The target is a Mor transcription activator domain-containing protein from the Pseudomonas syringae group.

Target sequence: MADIDFYTLFSGLPDRDDDRFSQIERFYLVHRHALLCTLPWLAAELAENDGILTMSCFIRRYGGSRLYINKSHQDFLKKIEIIISEKTHKQFITHVGASGSLDIPSAWGIFNAFRKVAIQQAITEDMPAQKIANCFGVTERHLRNLAHRELLKHTVS

Starting nanobody binder, numbered sequentially: QVQLQESGGGLVQAGGSLRLTCALSERTSSLYLLGWFRQPPGKEREFVASLNLDVDSTHYTDSVKGRFTISRDNAENTLYLQMNSLKTEDTAVYYCAAARGGGLYRPEDYDYWGQGTQVTVSS

Co-folded model of the target and the binder:
């Protein structure tokens, strides 16, 4: 039992040292534009300005929490112990409410954005719906609903 | 295995300049972050500057911003720290470091370290 960490199955994002992380990184590089448009805004800004590994590290550490954003960039970096750019910090400051805090996207929220883009890519490549459902752990009904929502976005503009 | 070796340290008067060089023993595509740390006398190792290889961006601790410049020569596999307008507070052993992770601030998050080079700034 000490050889299996059951709870890491539910983390949503693999560690840098996990073999799966290289696949996440490669997928981001190939589908960068789609992912930046699909990720929650905070994660998209981190990935764009500071890189996918920095975004992953931040989300794995603070994802799903409410985080106070220090006005001083240097004080904020000392608190979070992760180097993010001044550009990203300024964007965080711009988006805080009266409390001075932000809700940080969860690691599962990031994973689901990746899965959504992966499903869309599989549909574009004419993968059969049953195979997509099996590969991504979703229902065929979910795939029909997802395809319907994408069609409505294109026709509403 | 990546080996790092610093050079270019020495004694300089306040207001002077030094350029530190860090030679990496081999090119590795797995490195994500290159950085400089320093250890002032009687203090713990502290962050100075980093170069994020993923987005080609730099970050500096506030006390050196505007005075120090981190850069690299990819063809020669070399990292630099140009230190201008040196102050006595900059006296420390300077270390280059490299990491496979991103957004790293703490020394324990870096995977590879040099042996250090002494910089002494006299008043």
């Amino acid at each position: 039992m000490a050889d299996i960490d059951f709870y890491t199955l539910f983390s949503g994002l693999p560690d840098r040292d996990d073999d799966r992380f290289s696949q996440i990184e490669r997928f981001y590089l190939v589908h960068r534009h789609a992912l930046l448009c699909t990720l929650p805004w905070l994660a998209a800004e981190l990935a764009e300005n500071d890189g996918i590994l920095t975004m992953s590290c931040f989300i794995r550490r603070y994802g799903g929490s409410r985080l106070y954003i220090n006005k001083s960039h240097q004080d904020f970096l000392k608190k979070i112990e992760i180097i993010i750019s001044e550009k990203t910090h300024k964007q965080f400051i711009t988006h805080v409410g009266a409390s001075g805090s932000l809700d940080i996207p969860s690691a599962w929220g990031i994973f689901n954005a990746f899965r959504k883009v992966a499903i869309q890519q599989a549909i574009t490549e004419d993968m059969p719906a049953q195979k997509i459902a099996n590969c991504f752990g979703v229902t065929e009904r979910h795939l029909r609903n997802l395809a319907h929502r994408e069609l409505l976005k294109h026709t509403v503009s | 295995q990546v080996q790092l070796q610093e050079s270019g340290g020495g004694l300089v008067q306040a207001g002077g300049s030094l350029r530190l060089t860090c030679a990496l023993s081999e090119r590795t595509s797995s490195l994500y972050l290159l950085g400089w740390f320093r250890q002032p006398p009687g203090k713990e190792r502290e962050f100075v500057a980093s170069l994020n290889l993923d987005v080609d961006s730099t970050h500096y601790t506030d006390s050196v911003k505007g005075r120090f410049t981190i850069s690299r020569d990819n063809a020669e596999n070399t990292l630099y720290l140009q230190m201008n307008s040196l102050k006595t507070e900059d006296t420390a052993v300077y270390y280059c470091a490299a990491a496979r992770g991103g957004g790293l601030y703490r020394p324990e998050d870096y995977d590879y370290w040099g042996q250090g080079t002494q910089v002494t700034v006299s008043s």

All structures and binding outcomes here are predictions, with no measurements behind them.

## Mutant 1: R100Y/G102M

In the binder's CDR3, Arg100 forms a salt bridge with target Asp17, while Gly102 grazes target Leu53, Thr54 and Cys57. The pair of substitutions is predicted to be damaging, so the starting design remains the running best. No reliable pose emerges; either the lost charge pair or the added bulk could be responsible.

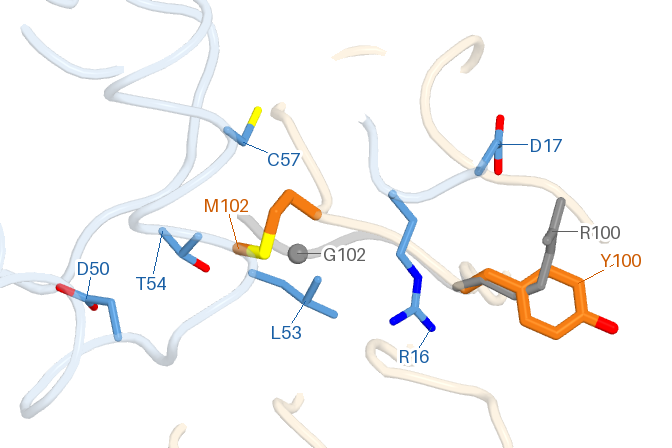
R100Y/G102M laid onto the starting pose near target Asp17, Leu53, Thr54 and Cys57, with old side chains gray, new ones orange and target residues blue. Dashes in these pictures mark polar contacts in a single prediction; the text counts only contacts that most of the models share.

## Mutant 2: V55Y/R100Y/G102I

The same CDR3 positions change along with CDR2 Val55, which rests against target Asn49 and Asp50. Predicted binding is greatly reduced. The binder's placement is uncertain, but tyrosine and isoleucine may crowd sites that held smaller residues.

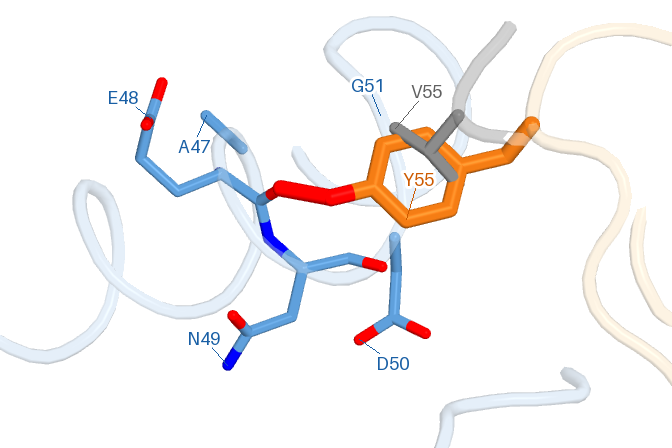
V55Y beside target Glu48, Asn49 and Asp50.

## Mutant 3: V55Q/H59V/R100D

Binder Val55 becomes polar, CDR2 His59 shrinks where it meets target Leu77 and Ile83, and binder Arg100 reverses charge. This combination is predicted to be severely damaging. Repulsion from target Asp17 is plausible, though there is no dependable pose and the substitutions act together.

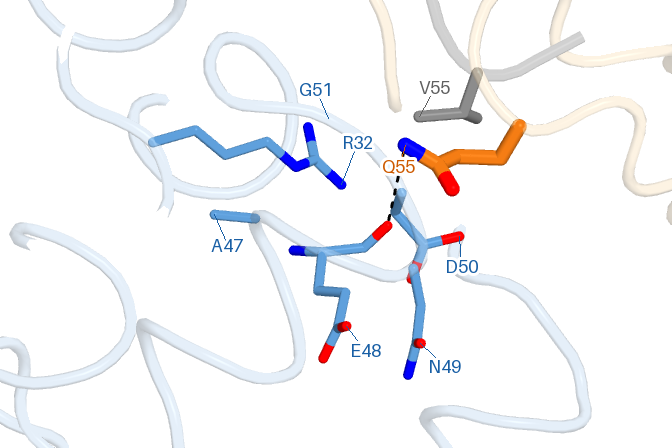
V55Q beside target Asn49, Asp50 and Gly51.

## Mutant 4: L104D

CDR3 Leu104 only brushes target Ile83. With aspartate here, predicted binding is reduced. The new contacts are unresolved, but placing a charge beside a hydrophobic surface probably carries a desolvation cost.

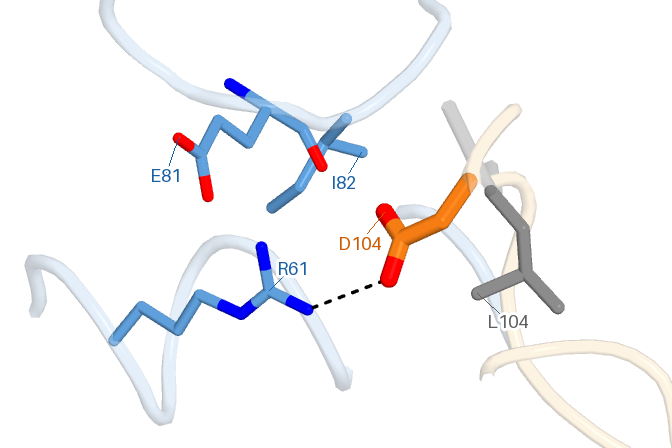
L104D near target Arg61, Glu81 and Ile82.

## Mutant 5: D54T/G103L

CDR2 Asp54 hydrogen-bonds to the backbone of target Ile52. The backbone of CDR3 Gly103 bonds to target Thr54 and to the main chain of target Ile83. The mutant is predicted to be damaging. It cannot be placed confidently; leucine may obstruct the close approach those backbone bonds need.

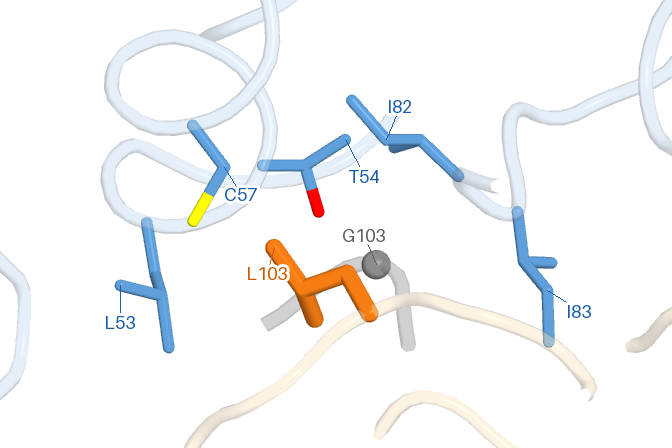
G103L near target Thr54, Ile82 and Ile83.

## Mutant 6: Y32Q/N52R/Y105P

CDR1 Tyr32 lies against target Leu53, and CDR2 Asn52 bonds to the backbone of target Asp50. CDR3 Tyr105 bonds to target Gln74 and covers target Leu77, Lys78, Glu81 and Ile83. Predicted binding is sharply reduced. No trustworthy complex results, perhaps because all three loops lose contacting side chains at once.

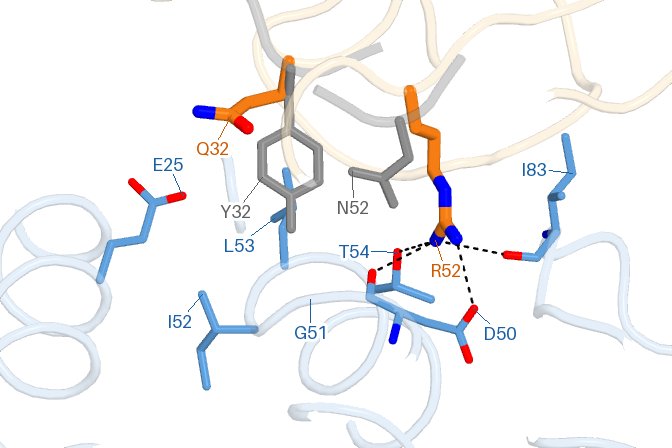
Y32Q/N52R near target Glu25, Asp50 and Leu53.

## Mutant 7: R100E

Binder Arg100, the partner of target Asp17, now changes alone. Glutamate is predicted to be highly damaging. Although the pose is unsettled, the likely cause is that an attractive charge pair becomes a repulsive one.

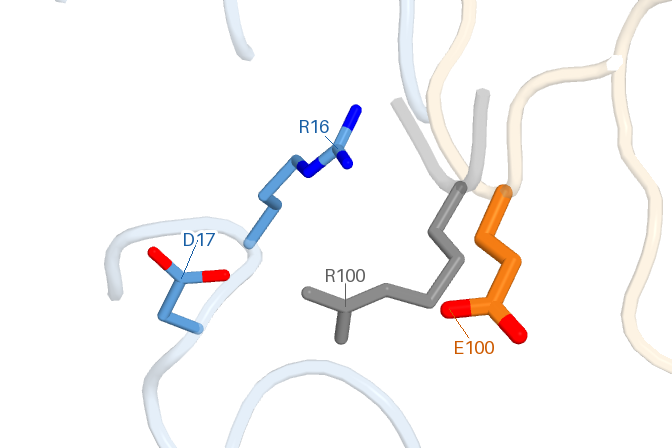
R100E beside target Arg16 and Asp17.

## Mutant 8: R100L/G101L/L104I

In CDR3, Arg100 pairs with target Asp17, while Gly101 and Leu104 lightly touch target Arg16 and Ile83, respectively. Replacing all three leaves predicted binding much reduced. No contacts can be assigned reliably, but two leucines seem a poor match for this charged target loop.

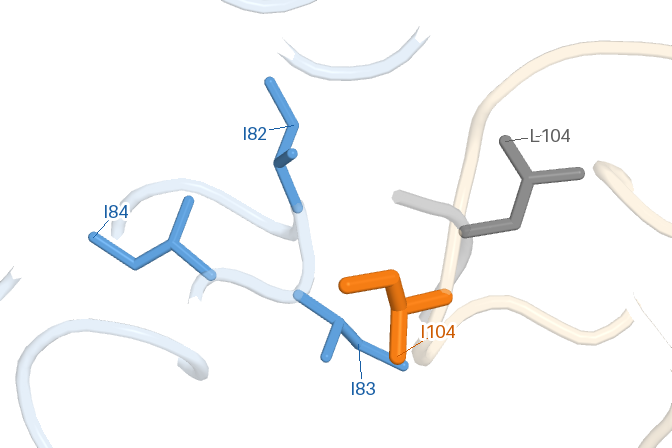
L104I laid onto the starting pose near target Ile82, Ile83 and Ile84.

## Mutant 9: L53R/D54K/G103M

Binder Leu53 in CDR2 has no lasting target contact, whereas binder Asp54 bonds to target Ile52, and binder Gly103 to target Thr54 and Ile83. The substitutions are predicted to be strongly damaging. With no convincing pose, a lost CDR2 hydrogen bond and crowding by methionine both remain possible causes.

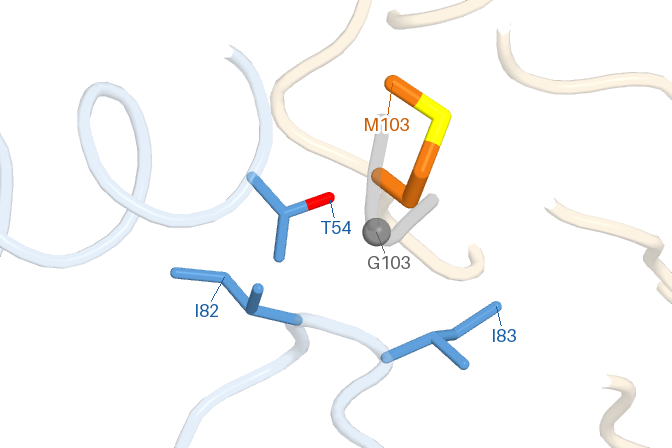
G103M near target Thr54, Ile82 and Ile83.

## Mutant 10: R106Y

CDR3 Arg106 forms a salt bridge with target Glu81 but also sits near the like charge of target Arg61. Predicted binding is reduced. The geometry is uncertain, but the result suggests that the salt bridge outweighs the repulsion.

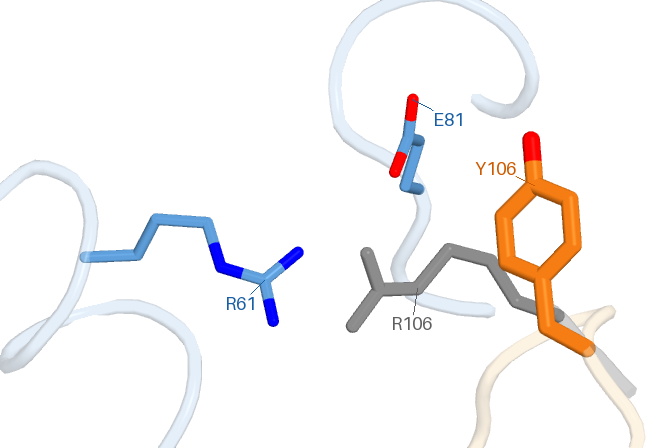
R106Y beside target Arg61 and Glu81.

## Mutant 11: S57T/Y105F/R106F

CDR2 Ser57 makes no consistent contact. Binder Tyr105 gives up the hydroxyl available to target Gln74, and binder Arg106 the charge that pairs with target Glu81. The set is predicted to be damaging. It yields no firm pose, and losing the salt bridge may be enough to explain this, as in mutant 10.

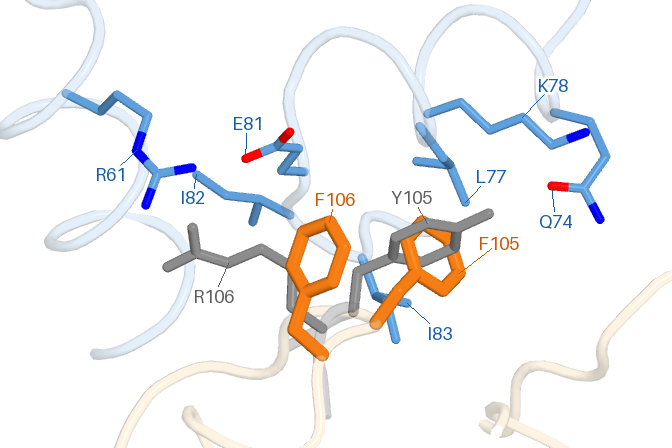
Y105F/R106F near target Arg61, Gln74 and Glu81.

## Mutant 12: L31P/Y105L

CDR1 Leu31 has no stable target partner, while binder Tyr105 reaches from the target helix bearing Gln74 to the loop bearing Glu81 and Ile83. Predicted binding is improved, and this mutant becomes the running best.

Binder Leu105 keeps contact with target Glu81 and Ile83. Elsewhere, binder Tyr32 gains a hydrogen bond to target Glu25, and binder Asp109 and Asp111 form salt bridges with target Arg61 and Arg16, respectively. Binder Arg100 loses its bridge to target Asp17. The smaller leucine may let CDR3 resettle, or proline may stiffen CDR1; neither is tested alone.

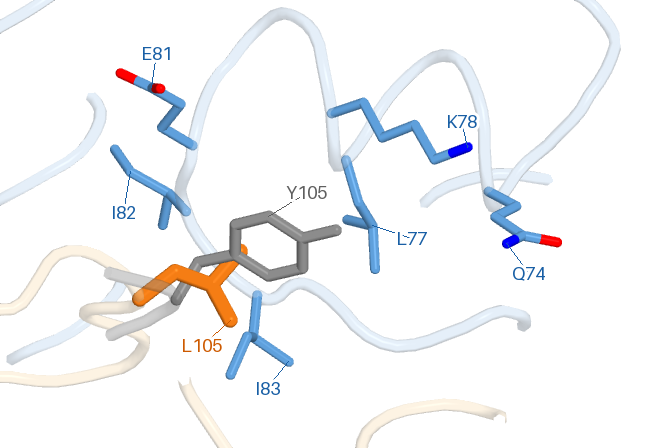
Y105L near target Gln74, Leu77, Glu81 and Ile83.

## Mutant 13: G103A

Binder Gly103 still holds target Thr54 and Ile83 through its backbone. Adding a methyl group is predicted to be damaging, and the running best stands. Alanine keeps both bonds and adds packing against target Ile83, so the contacts do not explain the decline.

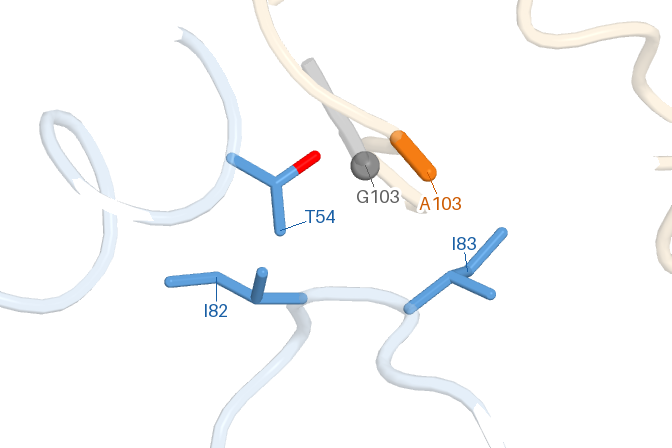
G103A beside target Thr54, Ile82 and Ile83.

## Mutant 14: D54S/A99L/G103A

Binder Asp54 touches target Gly51 and bonds to the backbone of target Ile52 and Leu53, but lies near acidic target Glu25. CDR3 Ala99 skims target Arg16, and binder Gly103 bonds as before. The combination is predicted to be highly advantageous, and all three substitutions enter the running best.

Binder Ser54 hydrogen-bonds to target Glu25, binder Ala103 nestles against target Thr54, and binder Leu99 remains peripheral. Binder Tyr32 trades its bond to target Glu25 for bonds to target Thr54 and the backbone of target Asp50 and Thr54. Since G103A alone is unfavorable, relief of repulsion at position 54 is an appealing explanation, though D54S is not isolated.

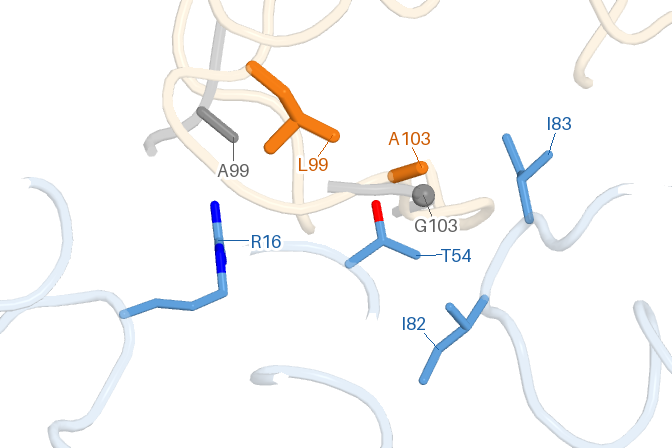
A99L/G103A near target Arg16, Thr54 and Ile83.

## Mutant 15: Y32L/S50N

Binder Tyr32 now lies against target Glu25 and Leu53 while bonding to target Asp50 and Thr54. CDR2 Ser50 scarcely reaches target Ile83. Predicted binding is greatly reduced. No pose is well supported; leucine's inability to make tyrosine's side-chain hydrogen bonds is a likely contributor.

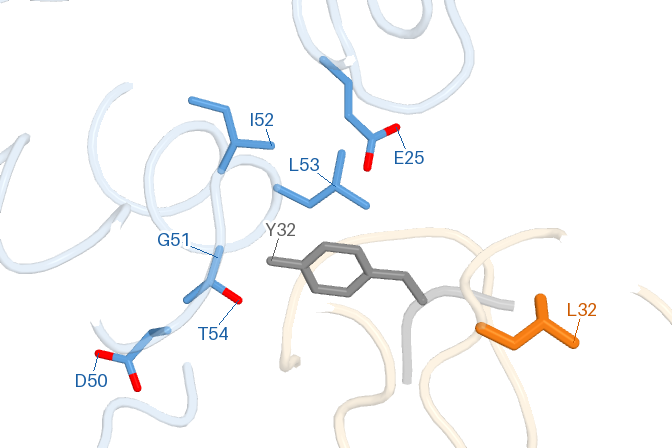
Y32L near target Glu25, Asp50, Leu53 and Thr54.

## Mutant 16: L104F

In the running best, binder Leu104 sits against target Arg16, Cys57 and Ile82. Phenylalanine is predicted to be advantageous and is carried forward.

The ring keeps those neighbors and also reaches target Arg61, while binder Tyr32 adds a bond to the backbone of target Leu53. Binder Gly101 and Ala103 lose backbone bonds to target Arg16 and Thr54, respectively, and binder Leu105 loses its packing against target Glu81. A broad aromatic face suits arginine and nonpolar neighbors, which may outweigh these losses.

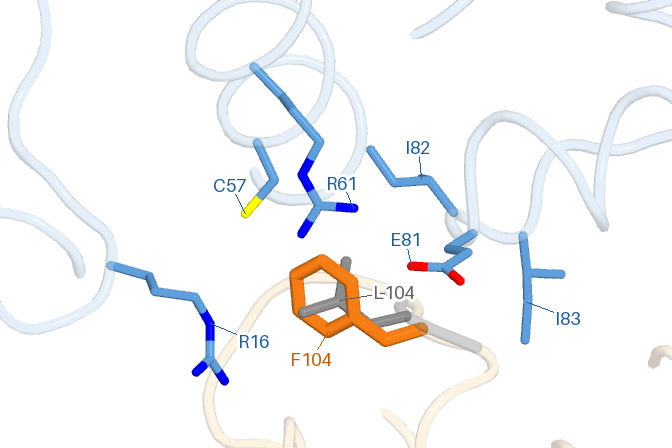
L104F among target Arg16, Cys57, Arg61 and Ile82.

## Mutant 17: A103M

Binder Ala103 touches target Thr54 and pairs backbone to backbone with target Ile83. Methionine is predicted to be severely damaging. It keeps the backbone bond but leans on target Ile83 instead of Thr54, and binder Tyr32 loses its bonds to the target backbone. The longer side chain probably shifts the binder enough to disturb CDR1.

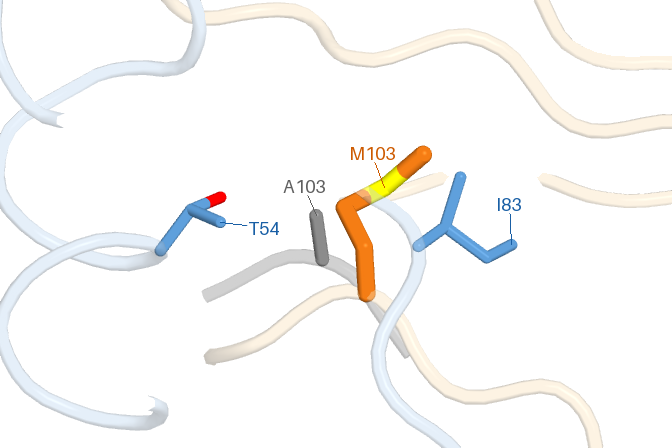
A103M beside target Thr54 and Ile83.

## Mutant 18: Y32I/V55A/L105Y

Binder Tyr32 bonds to target Asp50, Leu53 and Thr54, and binder Val55 meets target Asn49 and Asp50. Binder Leu105 contacts target Leu77 and Ile83 and shares a backbone bond with target Glu81. Predicted binding is steeply reduced, leaving the running best in place. The complex is poorly defined; removing the Tyr32 hydroxyl may matter, as in mutant 15, but the other substitutions could contribute.

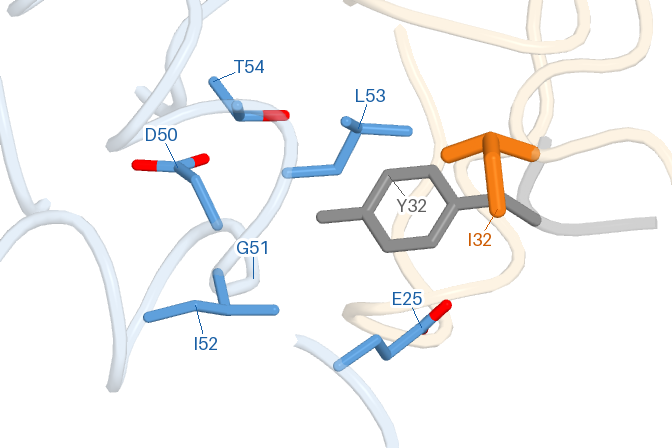
Y32I near target Asp50, Leu53 and Thr54.

## The overall best

Mutant 16 is the overall best, carrying L31P/D54S/A99L/G103A/L104F/Y105L. Its predicted binding is greatly improved over the start, and its interface is modelled with confidence.

Final sequence: QVQLQESGGGLVQAGGSLRLTCALSERTSSPYLLGWFRQPPGKEREFVASLNLSVDSTHYTDSVKGRFTISRDNAENTLYLQMNSLKTEDTAVYYCAALRGGAFLRPEDYDYWGQGTQVTVSS

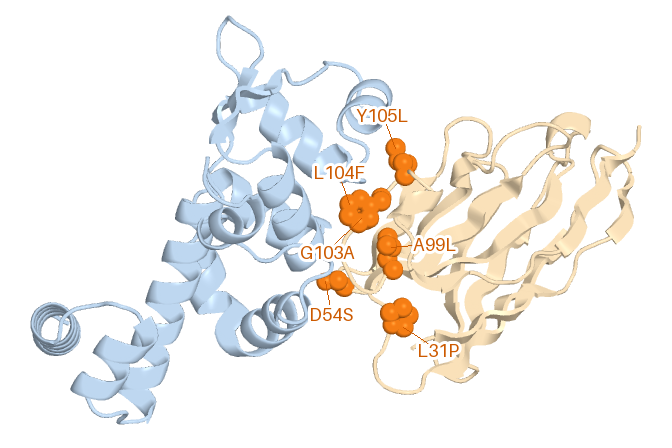
The whole final complex, with the target pale blue, the binder pale orange and side chains that differ from the start as orange spheres.

## What the predictions favor

The predictions favor a CDR3 that pairs its backbone with target Glu81 and Ile83. Binder position 103 should stay small, with alanine favored only alongside D54S/A99L. Phenylalanine suits 104, and leucine suits 105, at least together with Pro31. Binder Arg106 and Asp111 complement the charges of target Glu81 and Arg16.

Along target Asn49 to Thr54, the models favor binder Tyr32 for its ring and hydroxyl, Asn52 for hydrogen bonding and Val55 for compact packing. A small, neutral polar residue at binder position 54 appears to suit target Glu25. Binder Phe47 and His59 cover target Ile83, while framework Asp62 and Lys65 meet target Gln74 and Glu86, though none is tested alone.

The predictions argue against acids at binder positions 100 and 104, bulk at 103 and aromatic replacements for Arg106. Every mutant that removes binder Tyr32 also fares much worse, although each carries other substitutions.